# Side-chain changes in a minibinder against a Clostridium Tad2 protein

The target was a Thoeris anti-defense Tad2 family protein from Clostridium.

Target sequence: MESLRFDEAFKELIDNKRTISRKAWLPSWDISYDEQNKEIIYFDGHGSQRWCPSHEDILATDWQIV

Starting binder: SLKKELERRLEEVTQEAAQVQIDIKEDKDDPEFKSVSDNILGVKGIKGEELLELEGKDEEAYMNVLEEMINALESLIKELKELKAKKAQ

Predicted starting complex, target first:
């Protein structure tokens, strides 16, 4: 549970609107679902932008539910 | 390089799949939508594990799996979009 594959974390993001992040990321960085705009948002501690997954994120196994 | 281009395509397809899955979220209890959406998650899990195991060890196999994953996701995205359009009538 504490260390998830991308598909496992993404399922929680989509199905249950949970915020997810990688353990390797800075503590304020996360991915969340913006219900109002129906889009996935990446927050880097300063601003938000539409999430564009890298292949490294897709292959990562250090995903966690925030 | 071809590897980098395939990785970029995977990123694009993964993002497109995510958007389509979001677009059908209000109908997630529909068995047809759920089935296709679960298959997208399955492809990501299975192919993701294969890619992780091959990265840095067998570049040709890694790129073949990248292409397989991309093609599988594109097919499932098309199926999901067609299903959504059919139900919107």

All structures here were modeled, and every effect on binding is a prediction rather than a measurement.

1. The complex formed by the target and the binder bearing E7R, L51M and M69L was predicted to be far looser than with the parent, here the starting design. These residues, one in each binder helix, had lain against target H55, L59 and, marginally, I58. The candidate could not be placed reliably on the target, leaving the loss unexplained, and the parent was retained.

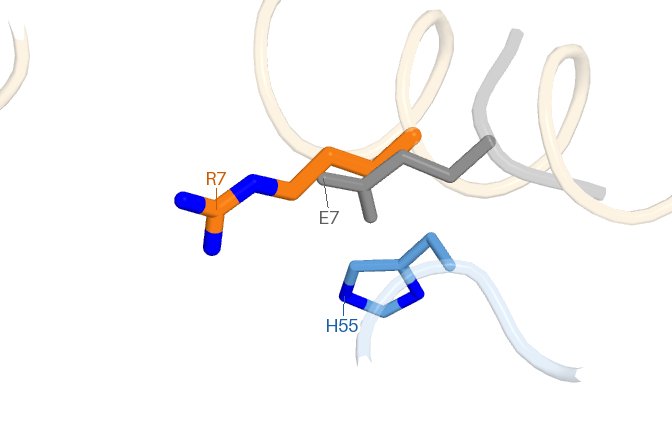
E7R beside target H55, with the old side chain gray, the new one orange and target residues blue. Each close-up shows one of several predicted models, with close polar atoms joined by dashes; the description keeps to bonds found in a majority of the models.

2. Swapping in I22W left the binder much weaker in prediction, and it was dropped. In the first helix, I22 had nestled among target I14, Y33, K38 and I40. No dependable binding mode emerged for tryptophan, whose large ring was plausibly too bulky for that space.

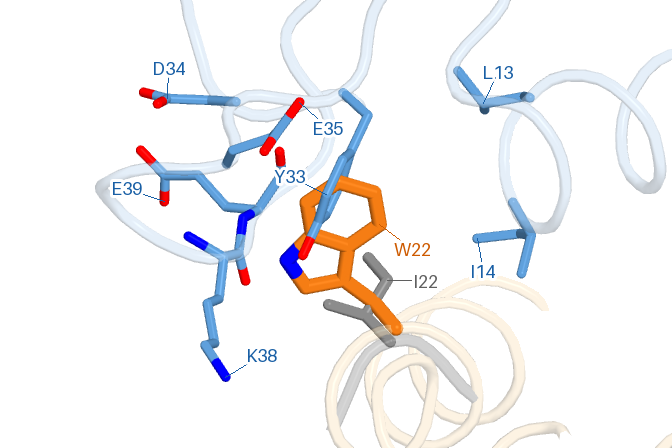
I22W, laid onto the parent's pose, near target I14, Y33 and K38.

3. Introducing E11R into the binder sharply lowered its predicted affinity, so the parent stood. This first-helix glutamate had rested on target P53, S54 and H55, hydrogen-bonding to both the backbone and the side chain of H55. The arginine candidate had no trustworthy placement. A long, positive hydrogen-bond donor was probably a poor substitute for an acceptor at the start of a target helix.

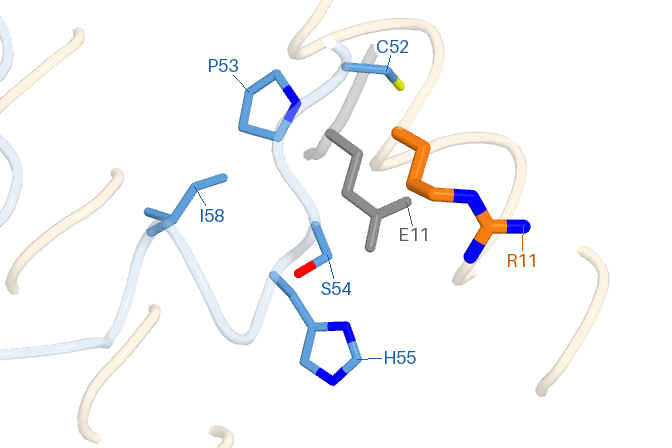
E11R beside target P53, S54 and H55.

4. With K44A in the binder, the complex was expected to be tighter, and this candidate became the parent. In the second helix, lysine had leaned on target F6, whereas alanine only grazed target D7. Binder Q21 gained contact with target I14, while binder K25 lost its hydrogen bond to that residue's backbone. Removing a charge from beside an aromatic surface may have outweighed the lost packing.

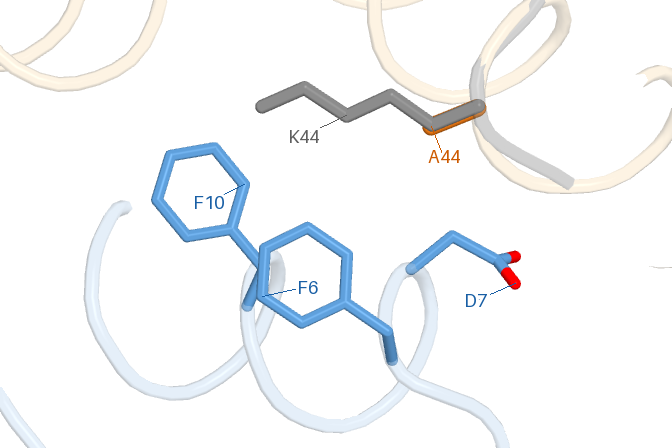
K44A near target F6, D7 and F10.

5. Substituting A18H made for a weaker predicted binder and was not kept. Midway along the first helix, alanine had touched target F10, and histidine reached F6 and I40 as well. However, binder E11, T14 and Q15 all lost contact with target P53. A rigid, polar ring may have fitted this hydrophobic patch poorly despite its greater reach.

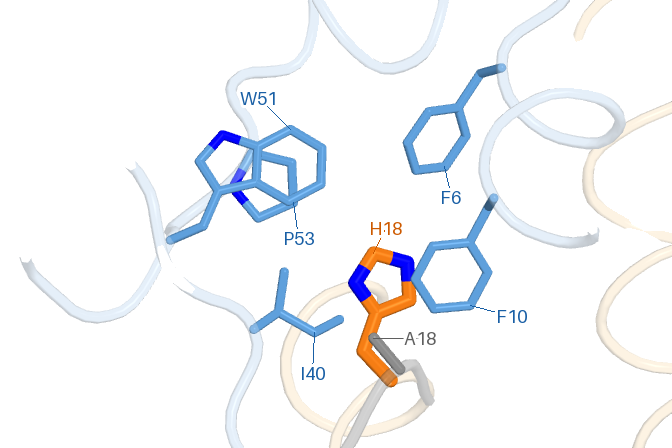
A18H among target F6, F10, I40 and P53.

6. Introducing Q15W lowered the computed affinity, and the parent was unchanged. The first-helix glutamine had hydrogen-bonded to the backbone of target W51 and lain against C52 and P53. Tryptophan kept that packing and added target R50, but the hydrogen bond disappeared, as did the contacts of binder E11 and T14 with P53. The extra bulk apparently did not repay these losses.

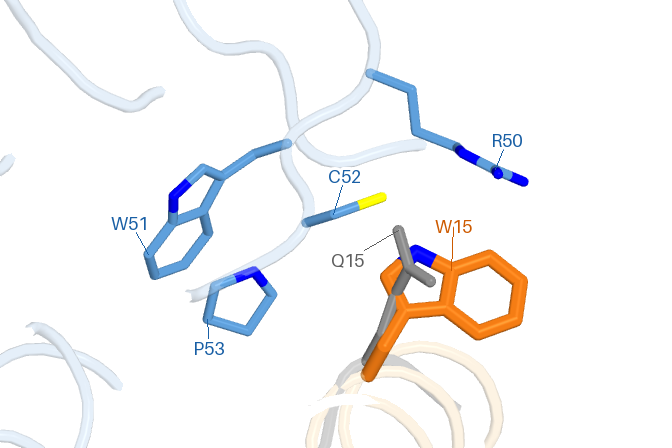
Q15W beside target R50, W51, C52 and P53.

7. The complex with the binder bearing E7G was modeled as far looser, and the change was discarded. Glutamate had packed against target H55, which glycine scarcely reached. Binder E11 also lost its hydrogen bond to the H55 side chain, although binder Y62 gained one. Lost packing and glycine's tendency to destabilize helices could both have contributed.

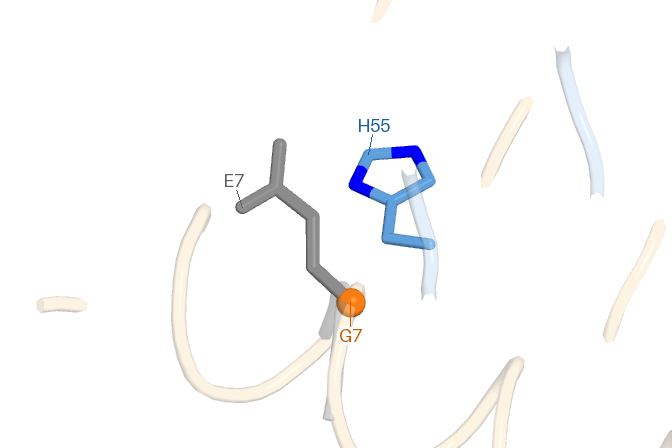
E7G beside target H55.

8. Swapping in A44W left the binder far stronger in prediction, making this candidate the parent. Where alanine had only brushed target D7, tryptophan lay against target F6 and F10. Binder Q21 also met F10, and binder Q19 hydrogen-bonded to target R50, though some contacts with target W51 and P53 were lost. Position 44 thus seemed to prefer an uncharged side chain, especially one broad enough to cover both phenylalanines.

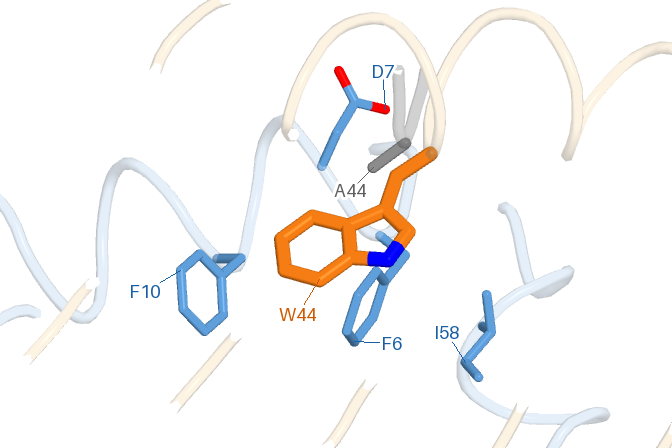
A44W near target F6, D7 and F10.

9. Introducing Q21M, I22Q and L52Y together greatly reduced the expected affinity, and none was kept. Binder M21 touched target F10 as glutamine had, and Y52, in the second helix, remained peripheral near target L59. Binder Q22 hydrogen-bonded to target Y33 and touched I14, but gave up isoleucine's packing on K38 and I40. A polar group in this largely nonpolar site was a plausible cause, though the changes were not separated.

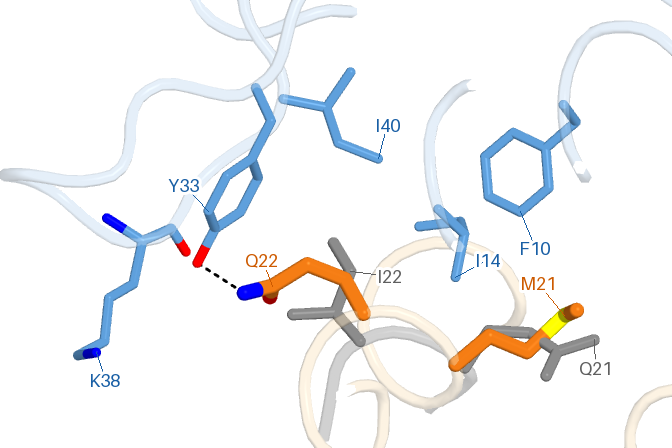
I22Q and Q21M near target F10, I14, Y33, K38 and I40.

10. The complex with the binder bearing I22L, K25M and E55D was likely no different in strength, so the parent stayed. Binder L22 still packed on target Y33 and I40, exchanging K38 for I14 and E39. One turn along, M25 kept lysine's contacts with target I14 and Y33 and added K17. In a binder loop, D55 lost a marginal contact with target L59. Nonpolar packing seemed adequately preserved, although opposing effects could have canceled.

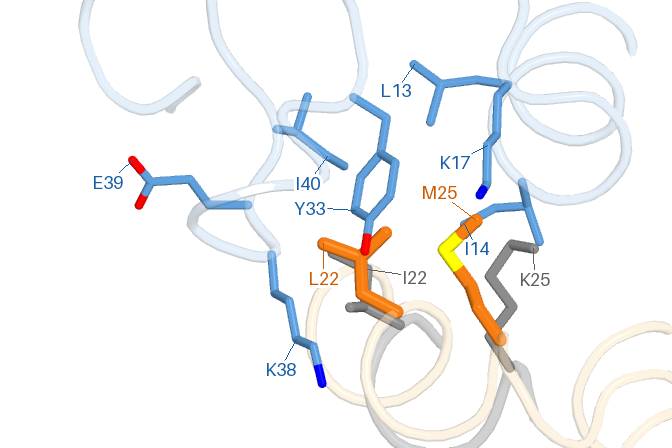
I22L and K25M near target I14, K17, Y33 and I40.

11. Swapping in Q21M alone gave a predicted binder about as good as the parent, which was retained. Both side chains rested on target F10, and added hydrogen bonds from binder Q15 and Q19 to the target backbone brought no evident benefit. This tolerance suggested that the loss in candidate 9 arose from I22Q, L52Y or the combination.

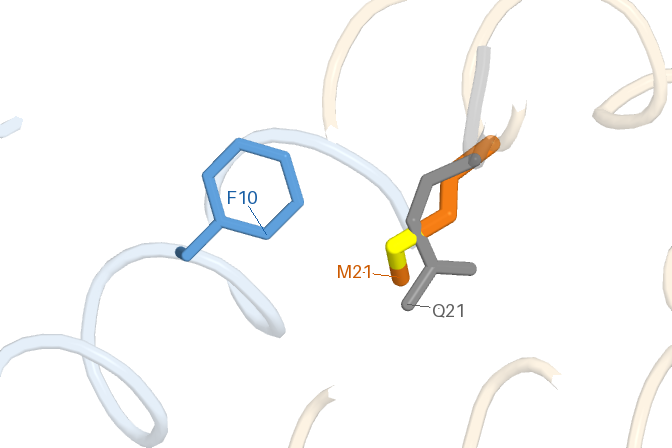
Q21M beside target F10.

12. Introducing E7D, E11W and L52I steeply lowered the modeled affinity, and the candidate was set aside. Binder D7 still touched target H55, and I52 stayed at the margin near target L59 and T61. Binder W11 kept contact with target S54 and hydrogen-bonded to the P53 backbone, but lost all of glutamate's interactions with H55. That loss was consistent with the E11R result, though it could not be assigned sole blame.

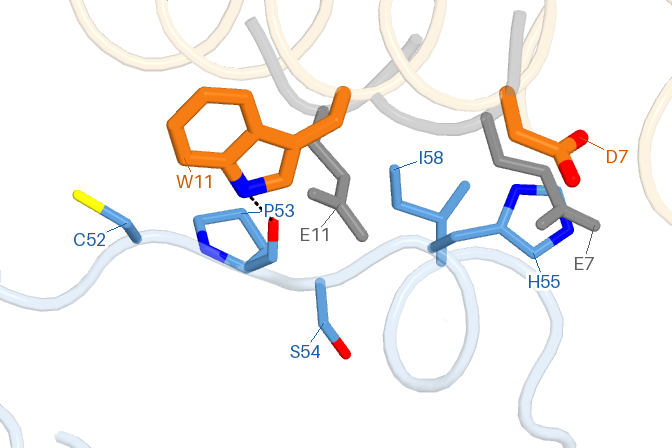
E11W and E7D near target P53, S54 and H55.

13. With E11I, A18S and M69Q in the binder, the complex was predicted to be looser, and the parent remained. Binder S18 still touched target F10, while Q69 lost methionine's faint contact with target I58. Binder I11 packed on target S54 and H55, but its side chain could form no hydrogen bonds. Packing alone seemed insufficient there, although a polar serine against F10 may also have cost something.

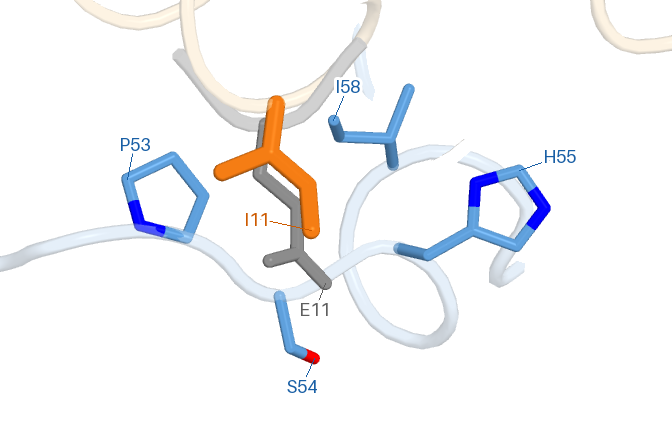
E11I beside target S54 and H55.

14. Swapping in A18M, G42D and G56D produced a stronger predicted binder, and all were carried forward. Methionine extended alanine's contact with target F10 to I40, W51 and P53, and binder E7 gained a hydrogen bond to target H55. Binder positions 42, in the second helix, and 56, in a loop, made no lasting target contact before or after. A flexible, nonpolar chain plausibly suited the patch better than histidine had, but the aspartates might have helped through the binder's fold or charge.

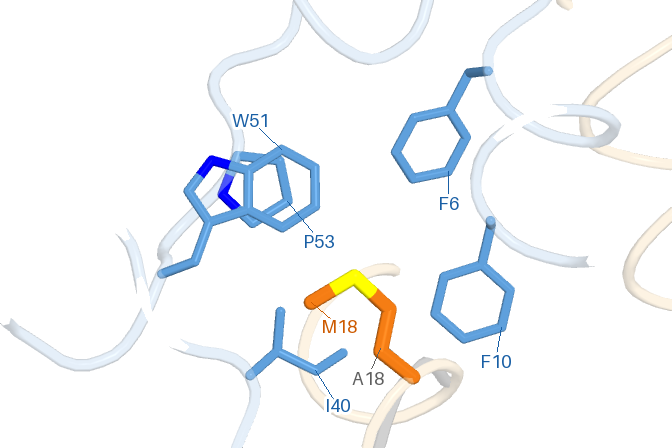
A18M among target F10, I40, W51 and P53.

15. Introducing K28E left the expected affinity about the same, and it was not adopted. Near the end of the first helix, a salt bridge with target D15 gave way to a pairing of like charges. Binder K25 formed a salt bridge with D15 instead, while leaving target Y33, which may have cushioned the reversal.

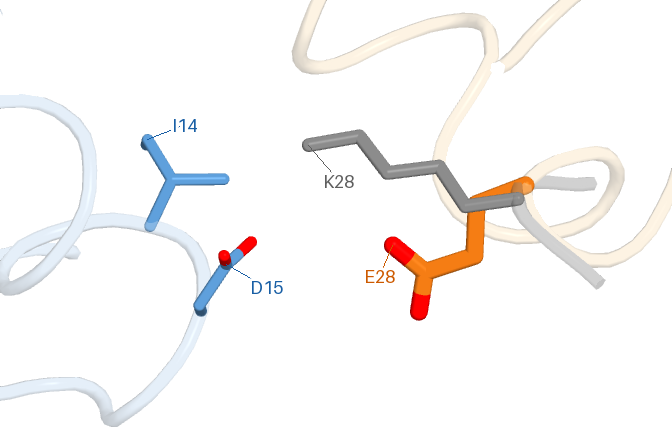
K28E near target I14 and D15.

16. The complex with the binder bearing L10Q was likely about as tight as before, so the parent was kept. In the first helix, glutamine preserved leucine's packing on target I58 and added a hydrogen bond to target H55. Binder Y62 also bonded to H55, while binder E11 lost its bond to that side chain. The histidine appeared to have exchanged partners without net gain.

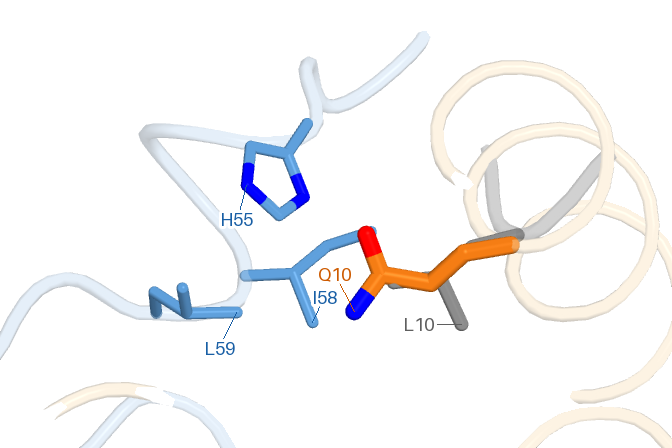
L10Q near target H55 and I58.

The best design was candidate 14, which differed from the start by A18M, G42D, K44W and G56D. It was predicted to bind far better than the starting design, with a confidently modeled interface.

Final binder: SLKKELERRLEEVTQEAMQVQIDIKEDKDDPEFKSVSDNILDVWGIKGEELLELEDKDEEAYMNVLEEMINALESLIKELKELKAKKAQ

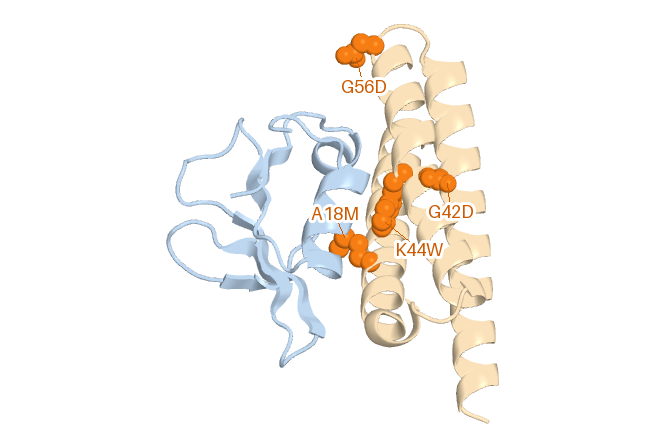
The final complex, with the target pale blue, the binder pale orange and side chains that differ from the start as orange spheres.

The predictions favored nonpolar coverage of the target's F6 and F10 surface. Tryptophan at binder position 44 gave the clearest gain, and flexible methionine at 18, though never tested alone, reached across to target I40, W51 and P53. Position 22 appeared to need a medium aliphatic side chain against target Y33 and I40. Around target H55, the models favored glutamates at binder positions 7 and 11, the latter bonding to the target backbone, and they preferred glutamine to tryptophan at 15. Binder positions 10, 21, 25 and 28 were more forgiving of the changes tried. The predictions argued against tryptophan at 22, histidine at 18, lysine at 44, glycine at 7 and replacing the glutamate at 11.